# Swapping side chains on a nanobody against a xylanase

The target is a 1,4-beta-xylanase from Bacillota, or possibly one domain of it.

Target sequence: MPYLFVHFREKATPDGEQVYFGLSRDAFHWEQVNGGRPVLWAYYGDKGVRDHTVTRSADGKKFYILSTDLSLCYGMRSQYHGSWDEIGRKGSHFLSLWESEDLVHWTEQRLIPVGTERLGCCWAPDILAEKDGSFLLHWSSPVVDDDYAKKRIFCRRTRDFANFRRADAEFSFPYGFKHGTILKITDEEYERIHSFDFAAEEQGSPC

Starting nanobody: EVQLVESGGGVVQPGGSLRLSCVASRITISNTVMAWYRQTPGNQRDWLATIQRKPFINYADSVKGRFTVSRDNAKNTVYLQMNSLRPEDTALYYCRDMQTGYWGQGTLVTVSS

The site spans the target's Y44 loop, strand residues F94 and R110 to P113, and loop residues around A162. Numbering runs sequentially along each chain, without an antibody scheme.

Every structure and outcome here is computed, and none is measured in a laboratory. Each variant is built on the baseline, the best design so far, and compared with it.

## V33I and M98F

Binder V33 rests on target Y44, while binder M98 lies against target F94 and L111 and bonds backbone to backbone with G45. Does binding go up, go down or stay flat?

Prediction: Down, sharply. The model cannot place the variant reliably, so no contacts show whether either swap, or their combination, is responsible.

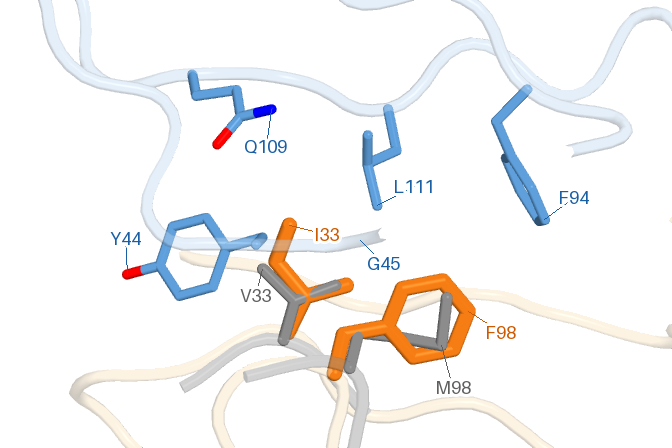
V33I and M98F near target Y44, F94 and L111, with old side chains gray, new ones orange and target residues blue. These views use one predicted model apiece and draw its polar contacts as dashes; the text counts only contacts that most of the models share.

## V33I, R53S and G101N

Binder V33 touches target Y44, binder R53 forms a salt bridge with target E108, and binder G101 has no steady partner. How does this variant compare?

Prediction: It probably outperforms the baseline, and all three swaps are kept. I33 reaches target L111 as well as Y44, S53 hydrogen-bonds to target E108, and N101 bonds to the target's G45 backbone. Fuller packing and the added bond may both help, though the credit cannot be divided.

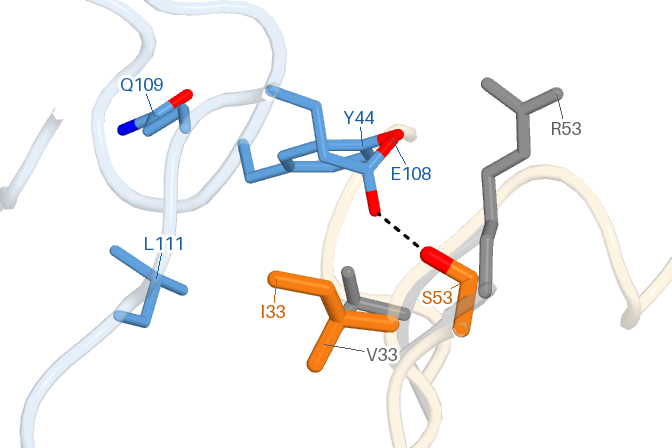
V33I and R53S with target Y44, E108 and L111.

## N31T, S53D and F56E

Binder N31 makes a backbone hydrogen bond to target Y44, S53 bonds to target E108, and F56 leans on target R110. Would these swaps hurt?

Prediction: Yes, badly, and no dependable pose emerges. Placing aspartate beside target E108 could cause repulsion, but the other swaps may matter too.

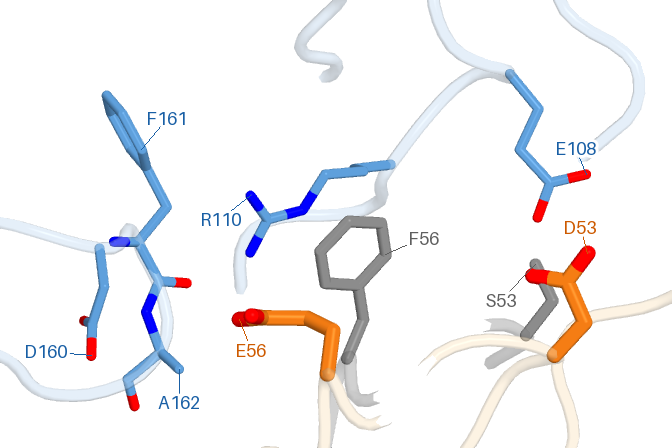
S53D and F56E, laid onto the earlier pose, near target E108, R110 and A162.

## T32D

Binder T32, in CDR1, only grazes target Y44. Is an aspartate worth it?

Prediction: Probably not; binding is expected to fall steeply. The variant has no convincing placement on the target, and threonine's faint contact does not explain so large a loss.

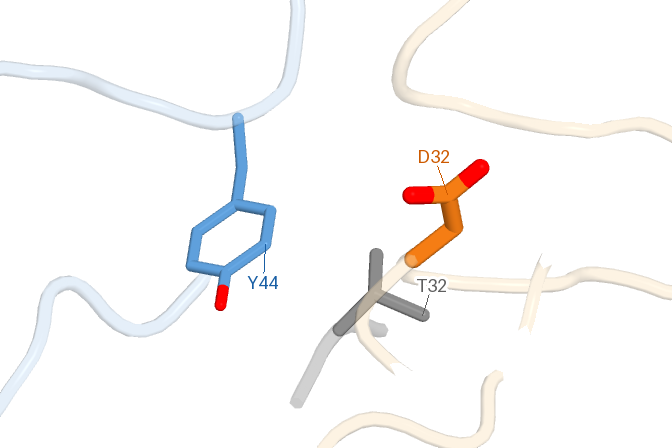
T32D beside target Y44.

## N31Y and I57A

Binder N31 bonds to target Y44 through the backbone, and binder I57 brushes target A162. Up, down or flat?

Prediction: Far down. Both contacts survive, and binder D61 even gains a salt bridge with target R166, so the contacts leave the drop unexplained.

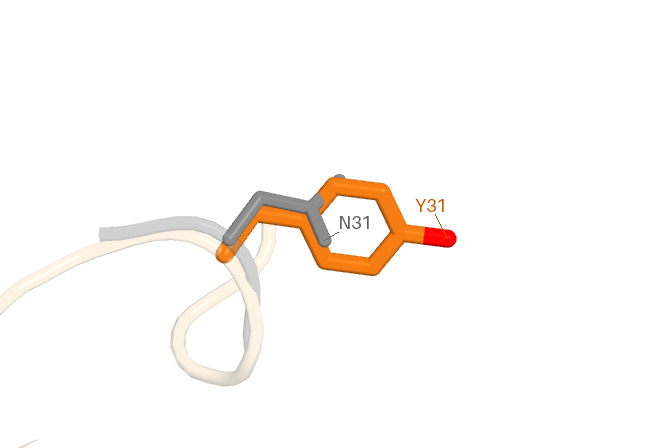
N31Y, with no target residue near enough to draw.

## Q52D and Q99F

Binder Q52 lies along target R110 and hydrogen-bonds to E108 and the Q109 backbone. Binder Q99 rests on target Y44 and has a backbone bond to K47. How does replacing both affect binding?

Prediction: The variant probably falls far short of the baseline, and its pose is uncertain. Aspartate is shorter than glutamine and may repel target E108, although its effect cannot be separated from that of Q99F.

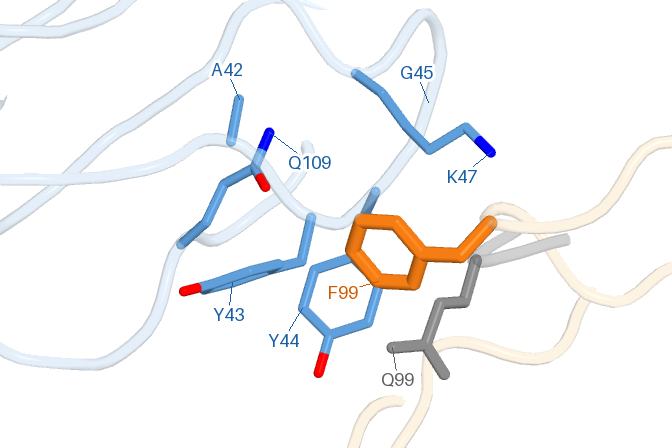
Q99F, laid onto the earlier pose, near target Y43, Y44 and K47.

## N58Y

Binder N58, in CDR2, touches target P113 and hydrogen-bonds to the backbone of F161 and A162. Would tyrosine weaken the grip?

Prediction: No, it should help, and it joins the baseline. Y58 keeps the bond to target F161 and packs against P113, A162 and F164. Its ring probably covers this nonpolar patch better than asparagine can. Binder D61 also pairs with target R166, while binder Q52 trades its bonds to target E108 and Q109 for one to the L111 backbone.

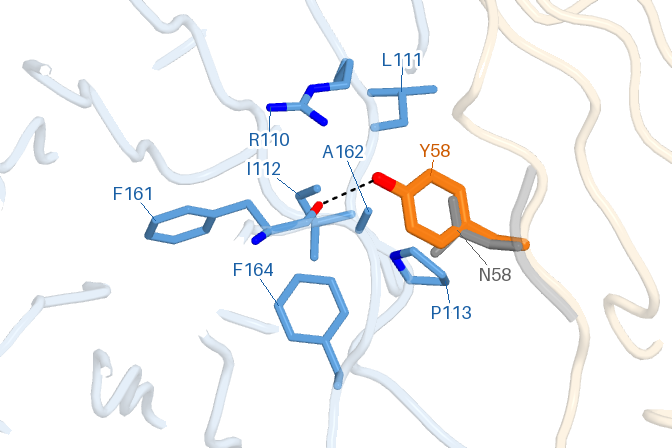
N58Y among target P113, F161, A162 and F164.

## Y58L and Q99R

Binder Y58 covers target P113, A162 and F164 and bonds to F161, while binder Q99 sits against target Y44. Is this pair worth making?

Prediction: Probably not; a large loss of binding is expected. R99 adds a hydrogen bond to target Y44, but L58 loses target F164 and F161, and the salt bridge to target R166 disappears. Leucine may lack the reach this patch needs, and it has no hydroxyl.

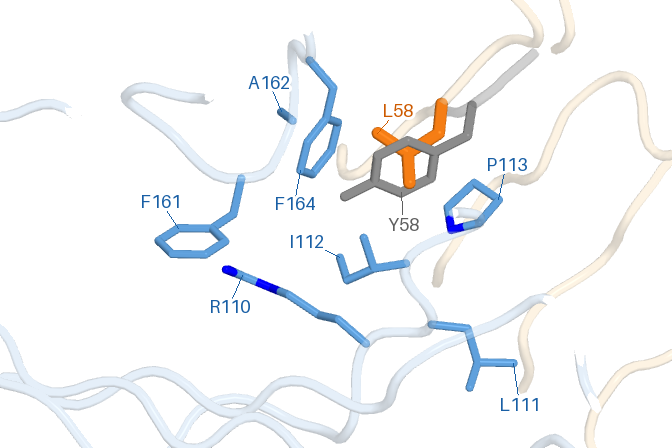
Y58L among target P113, F161, A162 and F164.

## Q99R

Binder Q99, in CDR3, packs against target Y44 and has a backbone bond to K47. With arginine as the only swap, is binding up, down or flat?

Prediction: Flat, so Q99 stays. R99 keeps those contacts and hydrogen-bonds to target Y44, perhaps merely replacing a bond to water. This points to Y58L as the main cause of the previous loss.

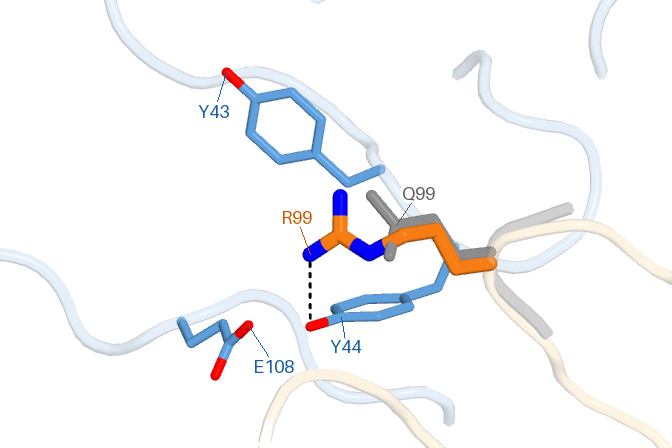
Q99R near target Y43, Y44 and E108.

## T50V and F56I

Binder T50 skims target F94, and binder F56 rests on target R110 and A162. How does this variant measure up?

Prediction: It probably beats the baseline, and both swaps carry forward. V50 packs against target F94 and P113, while I56 retains its predecessor's partners. In the binder's framework, Y37 replaces W47 against target F94, and W47 bonds to the target's G115 backbone. Exchanging threonine's hydroxyl for a methyl plausibly suits this oily surface, but neither swap is tested alone.

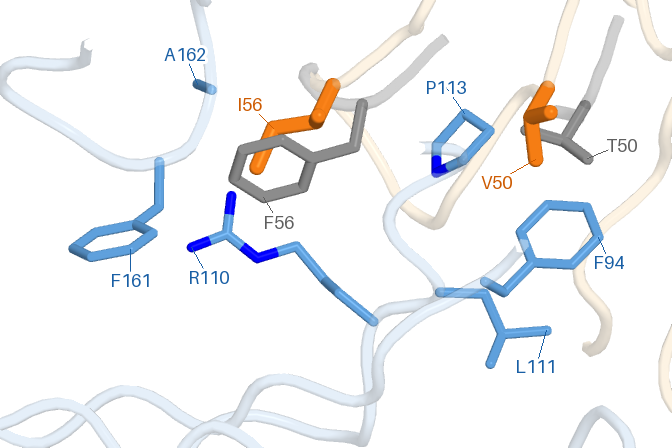
T50V and F56I with target F94, R110, P113 and A162.

## T32D and M98F

Binder T32 is marginally in contact with target Y44, and binder M98 engages target G45, F94 and L111. Would these swaps hurt the present baseline?

Prediction: No, they likely have no real effect, and neither is kept. D32 and F98 both pack against target Y44, and F98 preserves methionine's contacts, while binder N31 loses its bond. Each swap appeared earlier in a much poorer variant, so their effects seem to depend on the surrounding sequence.

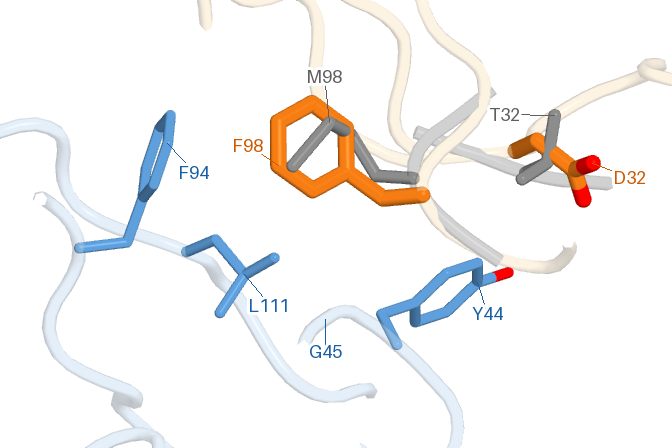
T32D and M98F with target Y44, G45, F94 and L111.

## I33W

Binder I33 contacts target Y44 and L111. Is tryptophan worth it here?

Prediction: Probably not; binding is expected to drop heavily. W33 extends to target E108, Q109 and R110, but binder N31 loses target Y44, binder Y37 loses F94, and binder V50 loses P113. The bulky ring probably disturbs the fit around it, outweighing its own added contacts.

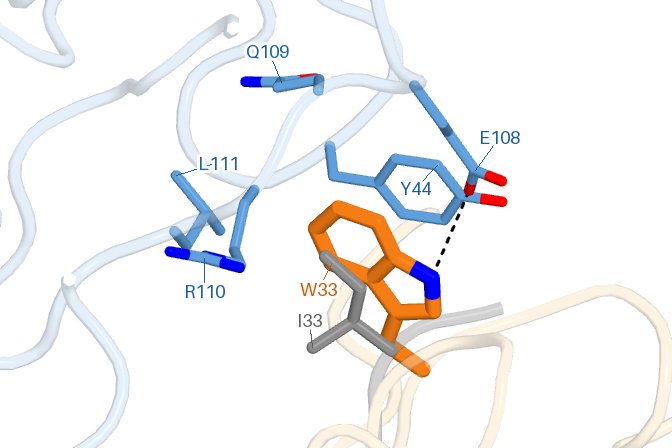
I33W with target Y44 and E108 to L111.

## N31Y, I57F and Y58G

Binder N31 bonds to target Y44, and I57 has no lasting contact. Binder Y58 now spans target I112, P113, A162 and F164 and bonds to F161. Up, down or flat?

Prediction: Down, by a lot. Y31 keeps the backbone bond, F57 just reaches target A162, and G58 hardly meets P113. Removing the tyrosine ring is a likely contributor, though N31Y also appeared in an earlier steep loss.

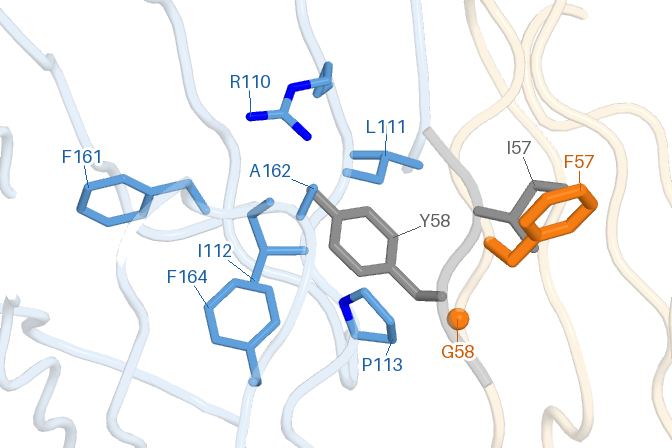
I57F and Y58G near target I112, P113, A162 and F164.

## I56W

Binder I56 packs against target R110 and A162. How does tryptophan compare?

Prediction: It probably matches the baseline, which keeps I56. W56 has the same partners, although binder Y37 loses target F94 and binder S53 loses E108. This position seems to have room for bulk without rewarding it.

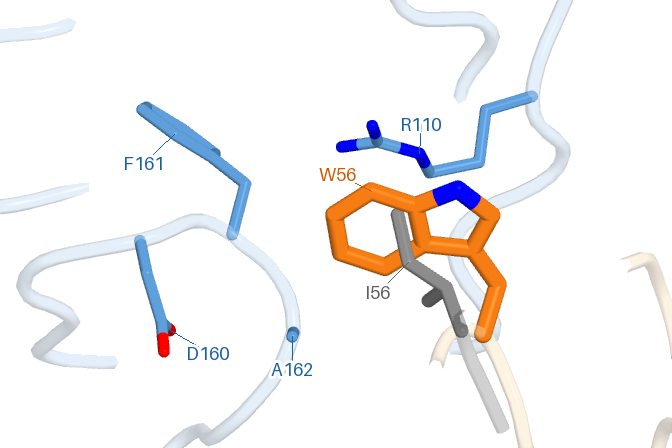
I56W near target R110, F161 and A162.

## N31R, T32I and V50Y

Binder N31 bonds to target Y44, T32 brushes the same residue, and V50 sits on target F94 and P113. Would these swaps hurt?

Prediction: Yes, severely. The pose shifts, R31 and I32 scarcely reach target Y44, and binder Y37 moves from target F94 to E117. Y50 retains valine's partners but may be too large for the space; the CDR1 swaps could also contribute.

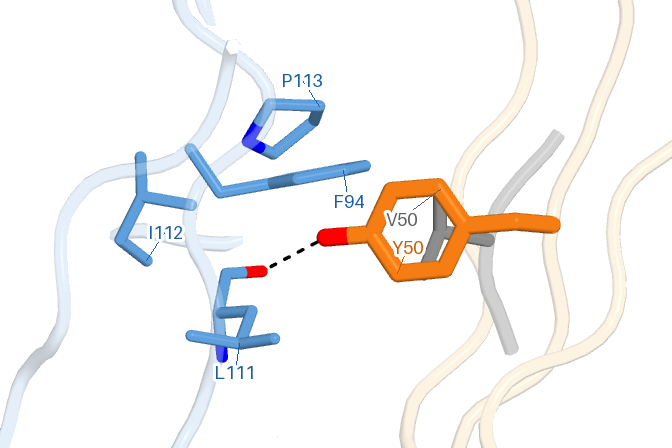
V50Y with target F94, L111 and P113.

## I33L and Y58Q

Binder I33 touches target Y44 and L111, and binder Y58 covers the patch around target P113 and F164. Are these swaps worthwhile?

Prediction: Probably not; much weaker binding is expected. L33 keeps isoleucine's partners, but Q58 retains only target P113, and binder N31 loses its bond. The lost aromatic packing is the likelier cause, consistent with the other replacements of Y58.

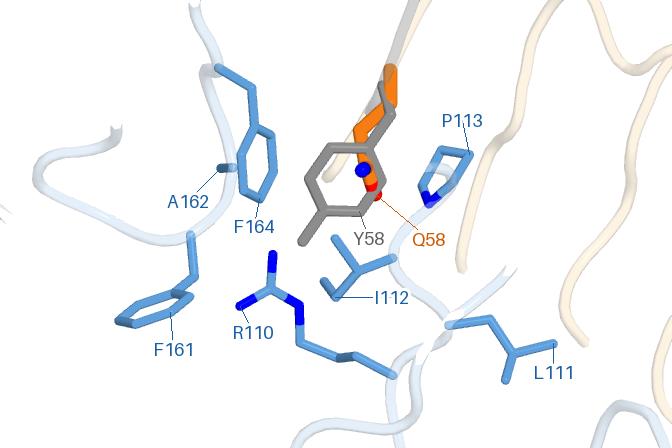
Y58Q among target I112, P113, A162 and F164.

## N31Y, I33T and Q99W

Binder N31, I33 and Q99 all meet target Y44, with I33 also reaching target L111 and Q99 bonding to K47. Up, down or flat?

Prediction: Steeply down. Y31 and W99 preserve the old contacts, while T33 loses target L111. A smaller, polar side chain may leave that surface poorly covered, but the other swaps cannot be ruled out.

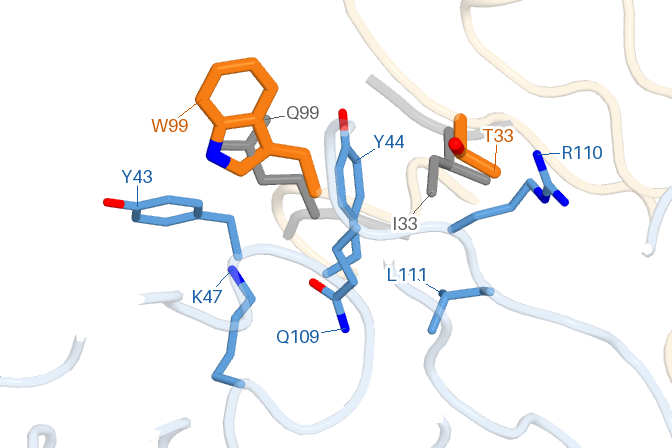
I33T and Q99W near target Y44, K47 and L111.

## The resulting design

The best design carries V33I, T50V, R53S, F56I, N58Y and G101N. It is predicted to bind far better than the starting nanobody, with a confidently modelled interface.

Final sequence: EVQLVESGGGVVQPGGSLRLSCVASRITISNTIMAWYRQTPGNQRDWLAVIQSKPIIYYADSVKGRFTVSRDNAKNTVYLQMNSLRPEDTALYYCRDMQTNYWGQGTLVTVSS

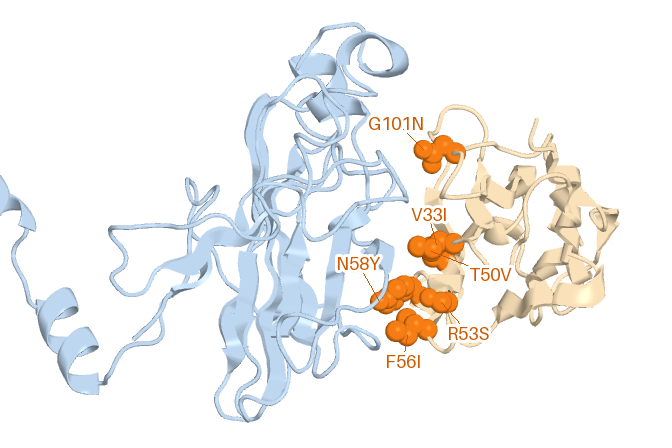
The final complex, with the target pale blue, the binder pale orange and side chains that differ from the start as orange spheres.

## What this target wants

The predictions favor tyrosine at binder position 58, covering target I112, P113, A162 and F164 and bonding to the F161 backbone. It is the only gain traced to a single swap. They also favor compact nonpolar residues at binder 33 and 50: isoleucine against target Y44 and L111, and valine against F94 and P113. Binder M98 and framework Y37 and W47 complete this packing, while binder 56 accepts isoleucine or tryptophan against target R110 and A162.

Polar contacts accompany the packing. Binder N31, M98, Q99 and N101 hydrogen-bond to the target's Y44 loop, Q52 to its L111 backbone and S53 to E108, while binder D61 pairs with target R166.

The predictions argue against tryptophan at binder 33 and smaller residues at 58. More tentatively, since these swaps come only in groups, they discourage acids at 52 or 53, tyrosine at 50 and replacing N31. Throughout, an added contact is no guarantee of stronger predicted binding, especially when it costs contacts nearby.